The binder covers a largely helical surface of a Bacillota protein from the ribosomal L7Ae/L30e/S12e/Gadd45 family, where nonpolar side chains lie among lysines and arginines. The structures here are models, so every effect on binding is a prediction too.

Target sequence: MNDSLLPSIGLARKAGKLILGFDAVSTACKNGTAALVLLSEDLSPKSRKEIVRIAQQYEIRWFDAPFQMGDIDRLLHKRAGILAVSDEGFVRMFLKHLPAHEKEDQTI

Starting binder, a 73-residue minibinder: SPSLRERVFRAIARRFPEPREVLEGYLEDYPGPNYFKSPEEILEFMRDFFEAMGLEEKIEEMERVVRRVVAQQ

Predicted starting complex, target first:
């Protein structure tokens, strides 16, 4: 398993730009502080459906991302399957690690 | 002995005040495994991080620092 995604998550956390967990991310979507939502591969279908509905309702971009809840636990010492970033600069950093569709539209 | 990741993050923190607290805090709080497979991955990561921090004008100097650290082992 790769990747630069996990260190990116760690840096975003230390910069005060990472939001963790269903309740906190849901609140951030509703109050407009979430800029991007990322969902783990092993998030339960029920939790995924509910957070996606909220992200869509409040027009927050979201993606399934290539990490497991265990990766977050190992990195941050907190288990989470739902993350949000609150800073647009970090949004660009995270988007580079998402699946292959992004390479078809790269601007540079 | 410290990993390449740790040496790079510390060198960048020493040279650039803007990301210093973030990089030092990361190393203190998240000592886990080195996720980078090569010096090229570290360089690209630091470029992305500098862009995220709004430090585009300092990227060339940052890259020189990283390359120096890579060359010293």
């Amino acid at each position: 398993m790769n990747d630069s995604l996990l260190p990116s998550i760690g840096l975003a956390r230390k910069a005060g730009k990472l939001i963790l967990g269903f309740d906190a991310v849901s609140t951030a979507c509703k109050n407009g502080t979430a800029a991007l939502v990322l969902l783990s591969e092993d998030l339960s279908p029920k939790s995924r459906k509910e957070i996606v509905r909220i992200a869509q309702q409040y027009e927050i971009r979201w993606f399934d991302a290539p990490f497991q809840m265990g990766d977050i636990d190992r990195l941050l010492h907190k288990r989470a399957g739902i993350l949000a970033v609150s800073d647009e600069g970090f949004v660009r950093m995270f988007l580079k690690h998402l699946p292959a569709h992004e390479k078809e539209d790269q601007t540079i | 002995s410290p990993s390449l990741r740790e040496r790079v993050f510390r060198a960048i923190a020493r040279r650039f005040p803007e990301p210093r607290e973030v990089l030092e805090g990361y190393l203190e709080d998240y000592p886990g495994p080195n996720y980078f497979k090569s010096p090229e991955e570290i360089l690209e990561f630091m470029r992305d991080f500098f862009e995220a921090m709004g430090l585009e004008e300092k990227i060339e100097e940052m890259e020189r620092v990283v390359r120096r650290v890579v060359a010293q082992q």

Each mutant is compared with the parent sequence, meaning the best design so far.

What does Y30F/F36L do? Both are binder loop positions: Y30 rests against target G10, K14, L75 and L76, and F36 against P7.

Result: The mutant is a poorer predicted binder. F30 keeps its neighbors and adds target R13, while L36 reaches S4 as well as P7. These contacts do not explain the decline.

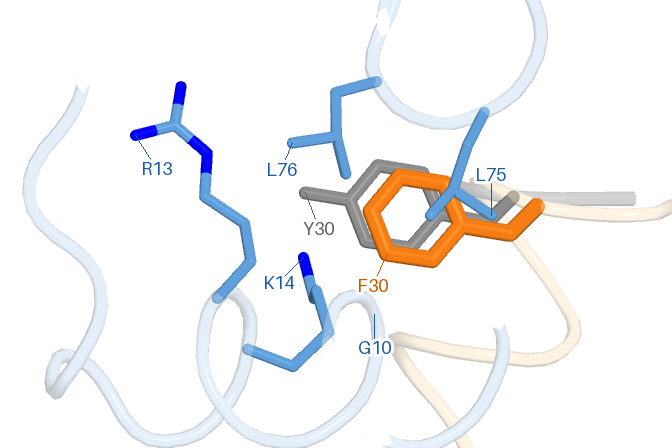
Y30F beside target G10, R13, K14, L75 and L76, with the old side chain gray, the new one orange and target residues blue. Only one of the repeated predictions is pictured each time, with dashes for its possible hydrogen bonds; the text counts only contacts that most of the models share.

How does V22I/A52M fare? Binder V22, in helix 2, touches target L11, K14 and A15; A52, in helix 3, lies against G89, F90 and M93.

Result: The calculation strongly disfavors it and finds no reliable binding arrangement. Both side chains grow, so either may overfill a snug site.

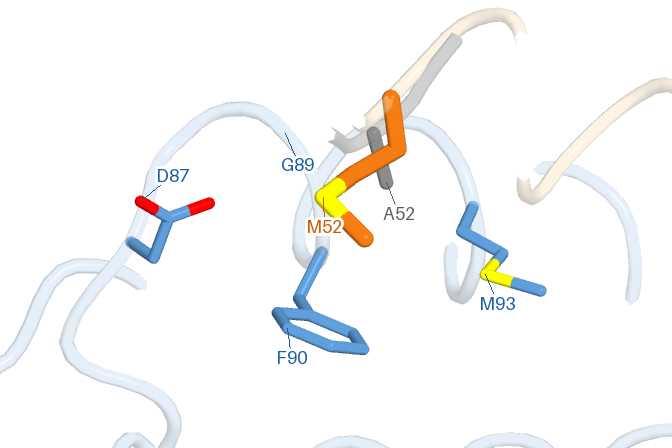
A52M near target D87, G89, F90 and M93.

What about K37A/A52S? Binder loop residue K37 has no stable target contact, and A52 meets target G89, F90 and M93.

Result: Predicted affinity falls sharply. S52 hydrogen-bonds to the G89 backbone and still touches F90, but loses M93. A hydroxyl may suit this nonpolar patch poorly, though K37A could also contribute.

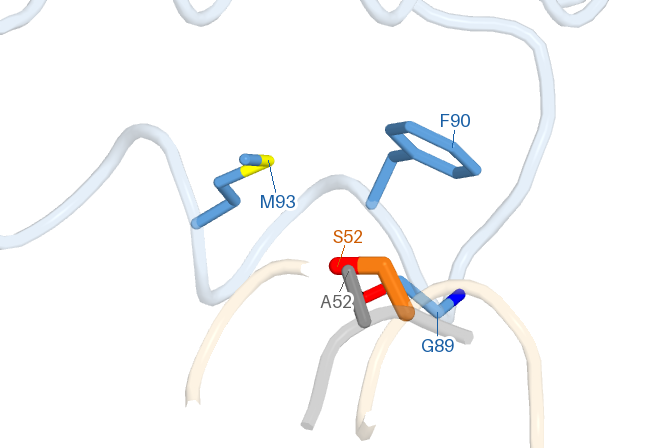
A52S with target G89, F90 and M93.

What happens with F49L/M53I? In binder helix 3, F49 contacts target L11, F90 and M93, and M53 contacts F90.

Result: The pair is expected to reduce affinity. L49 retains only L11, and neither I53 nor A52 holds F90. Weaker coverage of that target ring is a plausible cause.

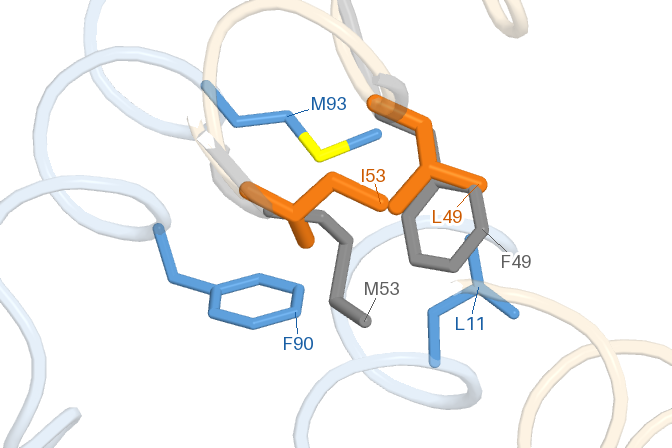
F49L/M53I with target L11, F90 and M93.

How does F45M/A52F compare? Binder F45, in helix 3, covers target P7, S8, L11 and M93, while A52 faces G89, F90 and M93.

Result: It is predicted to be severely damaging, and the model cannot place the binder with confidence. A ring may not fit in the alanine's space, although F45M is not tested alone.

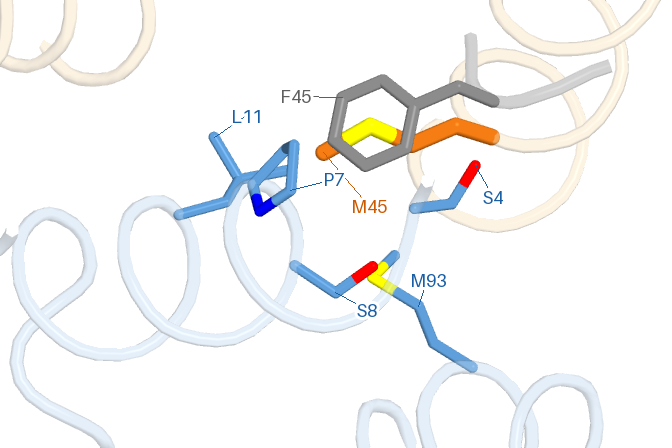
F45M near target S4, P7, S8, L11 and M93.

What follows from L23W/Y30Q? Binder L23, in helix 2, grazes target L11, and Y30 lies across G10, K14, L75 and L76.

Result: This is a much poorer predicted binder, with no dependable docked structure. Tryptophan may crowd the helix, or glutamine may fail to replace the ring's broad packing surface.

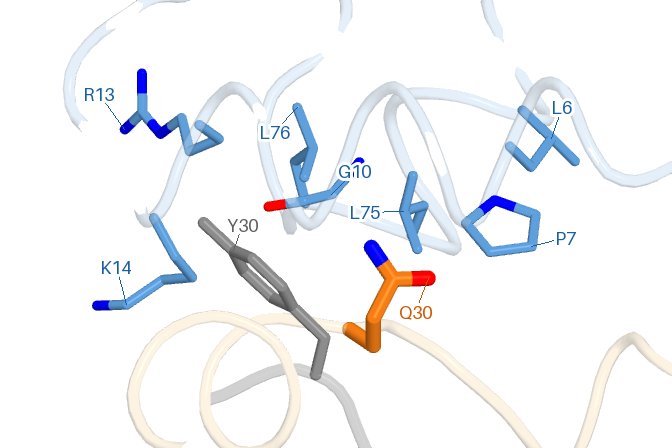
Y30Q, overlaid on the parent's pose, near target G10, R13, K14, L75 and L76.

What does F49Y/E51D do? Binder F49 sits against target L11, F90 and M93; E51, on the same helix, only brushes R92.

Result: Predicted affinity rises, and both replacements enter the parent sequence. Y49 keeps the ring's contacts, while D51 makes a salt bridge and a backbone hydrogen bond with target R92. These polar links may outweigh A52 and M53 losing touch with F90.

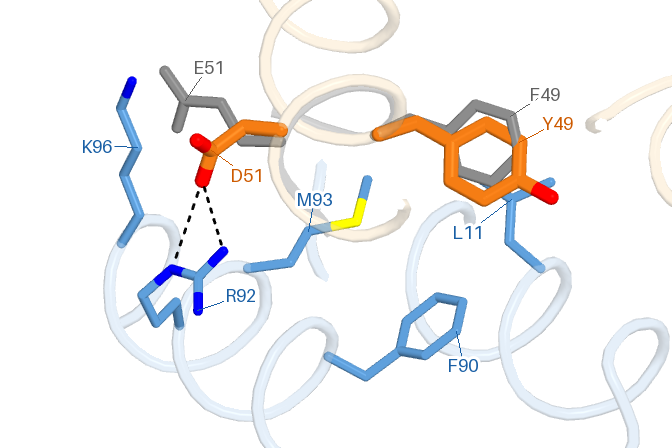
F49Y/E51D with target L11, F90, R92, M93 and K96.

How does V22L/G25Y fare? In binder helix 2, V22 now contacts target K14 and A15, and G25 scarcely reaches K14.

Result: The mutant is heavily disfavored by the calculation. L22 keeps those partners and Y25 leans on K14, but the binder shifts. Despite new helix 3 contacts, Y26 and Y30 leave target G10, and Y30 leaves K14. The added bulk probably displaces helix 2.

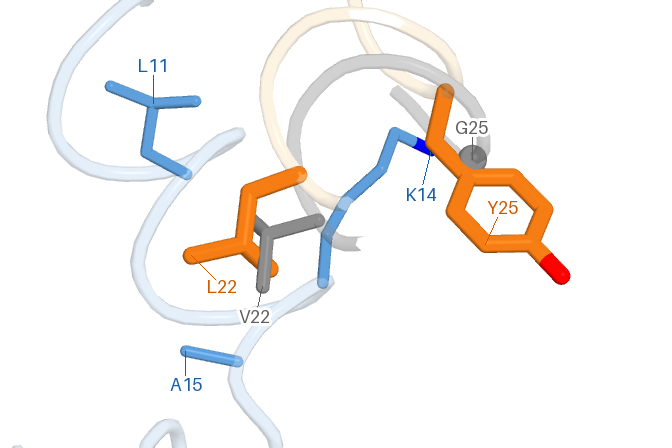
V22L/G25Y beside target L11, K14 and A15.

What about Y30F/F36Y? Binder Y30 touches target G10, R13, K14, L75 and L76, and F36 touches P7.

Result: Predicted affinity drops steeply, and no trustworthy complex emerges. Both Y30F mutants fare worse, hinting that the tyrosine hydroxyl matters, but both also alter F36.

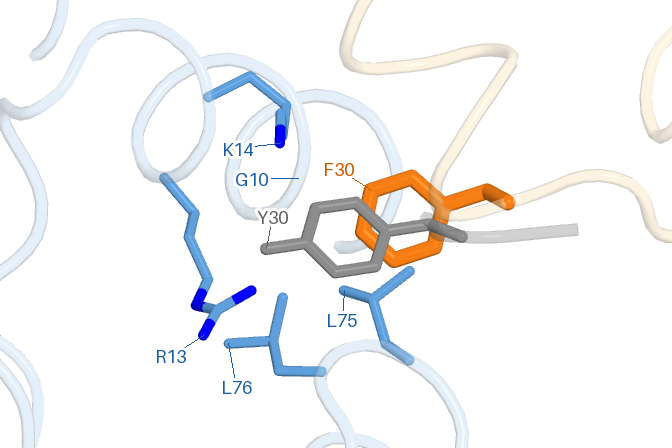
Y30F with target G10, R13, K14, L75 and L76.

What happens with F45H/Y49F? Binder F45 contacts target P7, S8, L11 and M93; Y49 contacts L11, F90 and M93.

Result: The combination is predicted to be advantageous and becomes the parent sequence, retaining D51. Both positions give up M93, but A52 and M53 regain F90. That restored packing may help, and histidine may suit the polar S8 nearby.

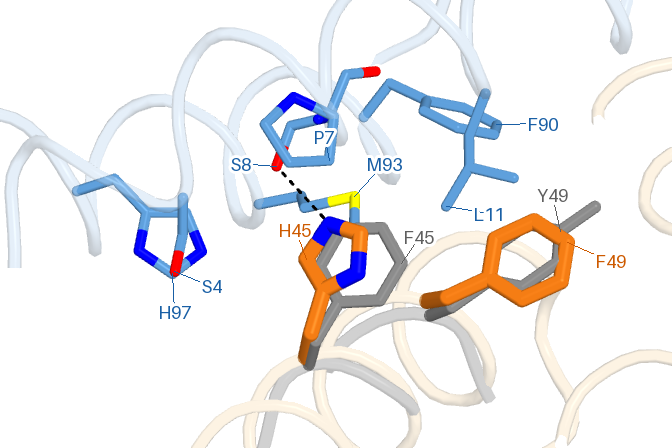
F45H/Y49F near target P7, S8, L11, F90 and M93.

How does F49A/A52V compare? Binder F49 bridges target L11 and F90, and A52 sits against G89, F90 and M93.

Result: It is expected to reduce affinity greatly, and the binder's placement becomes uncertain. Removing the ring probably leaves a gap, while branched valine may crowd position 52.

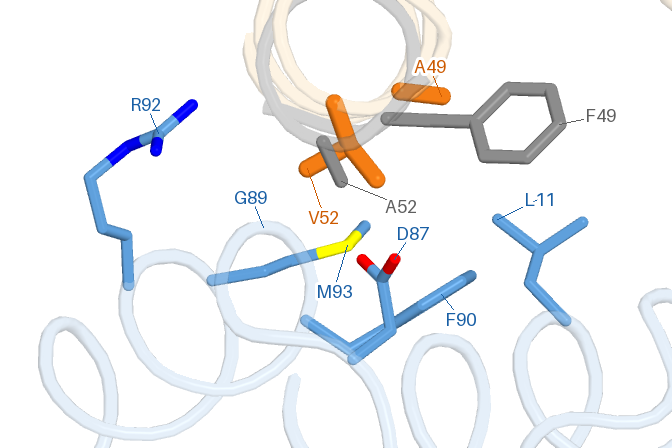
F49A/A52V with target L11, G89, F90 and M93.

What follows from R5F/F9Y? In binder helix 1, R5 makes no lasting target contact and F9 just skims target L11.

Result: This is a better predicted binder, and both replacements are carried forward. Y9 settles against L11 as H45 leaves it, and binder K37 forms a salt bridge with target D3. These contacts may explain the gain, although F5, still without a steady contact, could act indirectly.

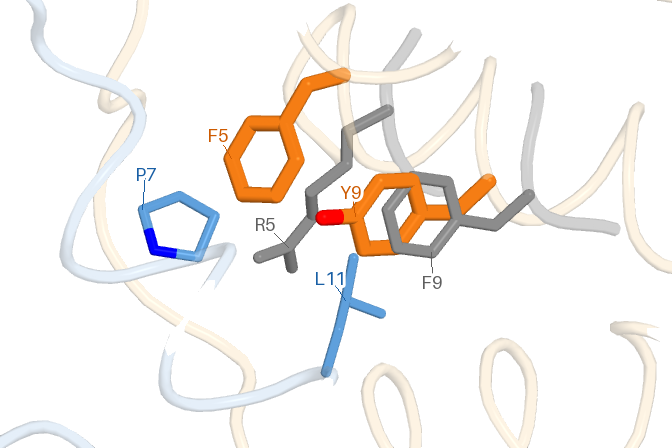
R5F/F9Y with target P7 and L11.

What does G25Y/Y35L do? Binder G25 lies at the edge of target K14, and loop residue Y35 covers L6 and P7.

Result: The calculation disfavors it by a wide margin. Y25 meets K14, but L35 keeps only P7, Y30 loses R13 and H45 loses S8. Tyrosine at 25 appears in both this mutant and the displaced one, making its bulk a suspect.

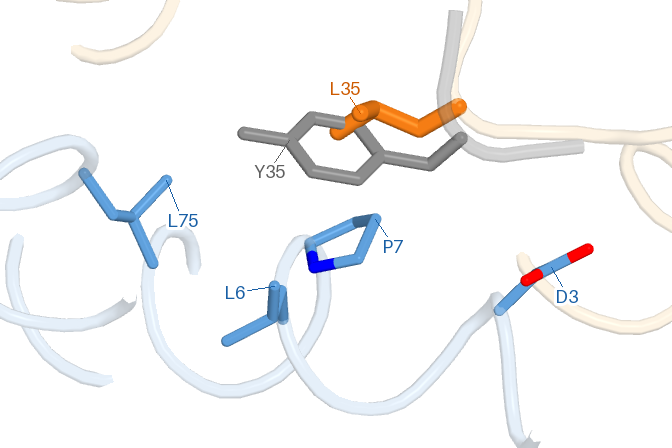
Y35L near target D3, L6, P7 and L75.

How does S3T/R67D fare? Neither binder S3, in a loop, nor R67, in helix 4, steadily touches the target.

Result: Predicted affinity is essentially unchanged, and the parent sequence stays. Binder H45 loses target S8, but both new residues remain off the interface, which probably explains why even a charge reversal passes.

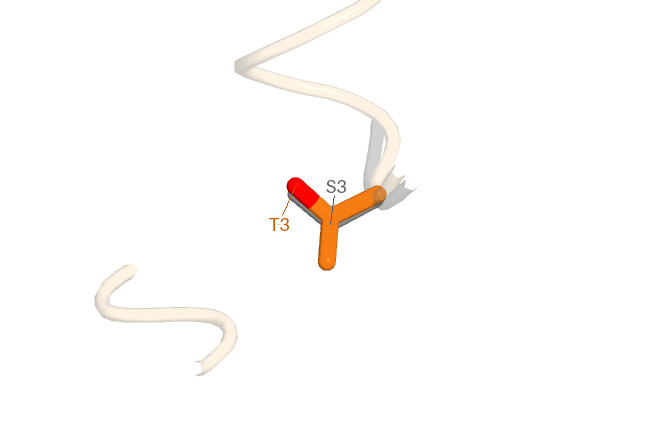
S3T, with no target residue close enough to draw.

What about G25Q/M53V? Binder G25 barely reaches target K14, and M53 rests on F90.

Result: The pair is predicted to be tolerated, without gain, and is not kept. Q25 contacts K14 and V53 preserves the F90 contact. Position 25 thus seems to accept a flexible side chain, and 53 a shorter one.

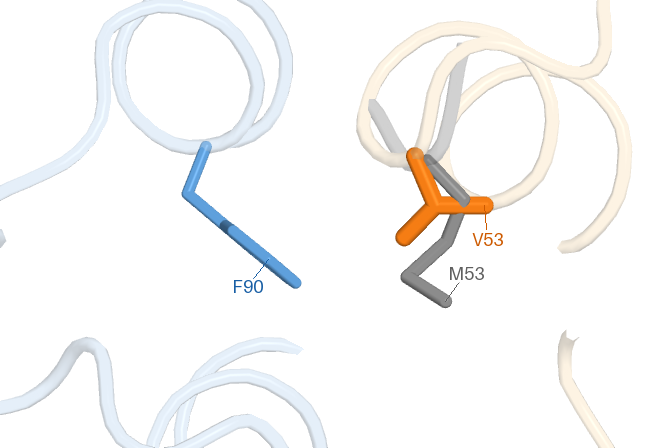
M53V beside target F90.

What happens with Y35R/E41A? Binder Y35 lies on target L6 and P7, while E41, in helix 3, sits near the like-charged D3.

Result: The calculation finds little difference, so the parent sequence stands. R35 only grazes D3 and L6, A41 removes the like-charge pairing, and binder K37 trades its D3 salt bridge for a backbone hydrogen bond. Relieved repulsion may offset lost packing.

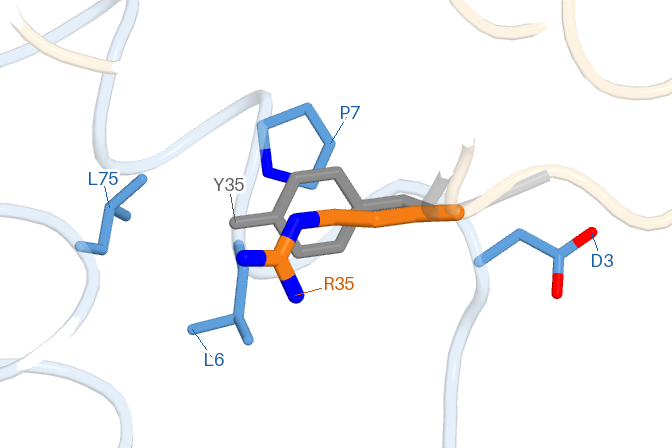
Y35R with target D3, L6, P7 and L75.

The best design overall carries R5F/F9Y/F45H/E51D, with position 49 back to phenylalanine. It is a far better predicted binder than the start, and its interface is modeled with confidence.

Final binder: SPSLFERVYRAIARRFPEPREVLEGYLEDYPGPNYFKSPEEILEHMRDFFDAMGLEEKIEEMERVVRRVVAQQ

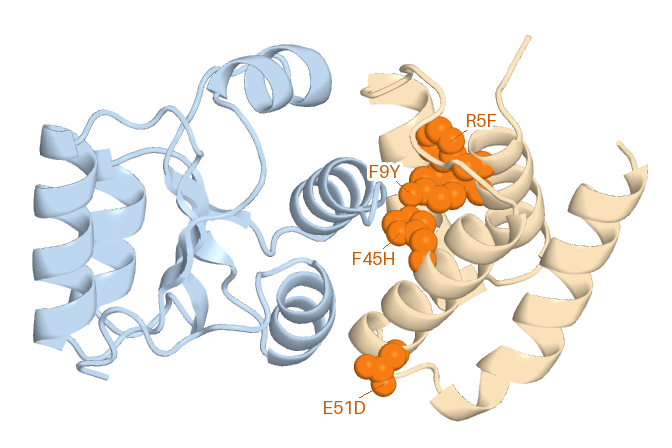
The final complex, with the target pale blue, the binder pale orange and side chains that differ from the start as orange spheres.

The predictions favor a binder that covers target P7, G10, L11 and F90 with well-fitted, largely aromatic side chains. Binder Y9, V22, Y26 and F49 gather around L11, Y30 spans G10 through to L75 and L76, and F36 and H45 cover P7, assisted by Y35. Position 49 does best with a ring, alanine is preferred at 52, and methionine or valine at 53 can reach F90. Around this core, the favored design pairs charges: binder D29 with target K14, D48 with K96, D51 with R92 and K37 with D3.

The calculations argue against enlarging V22, placing tyrosine at 25, replacing Y30 or F36, removing the ring at 49, and making position 52 larger or polar. Because every replacement is tested with a partner, these are inferences from pairs, best supported where a pattern recurs, as at position 52.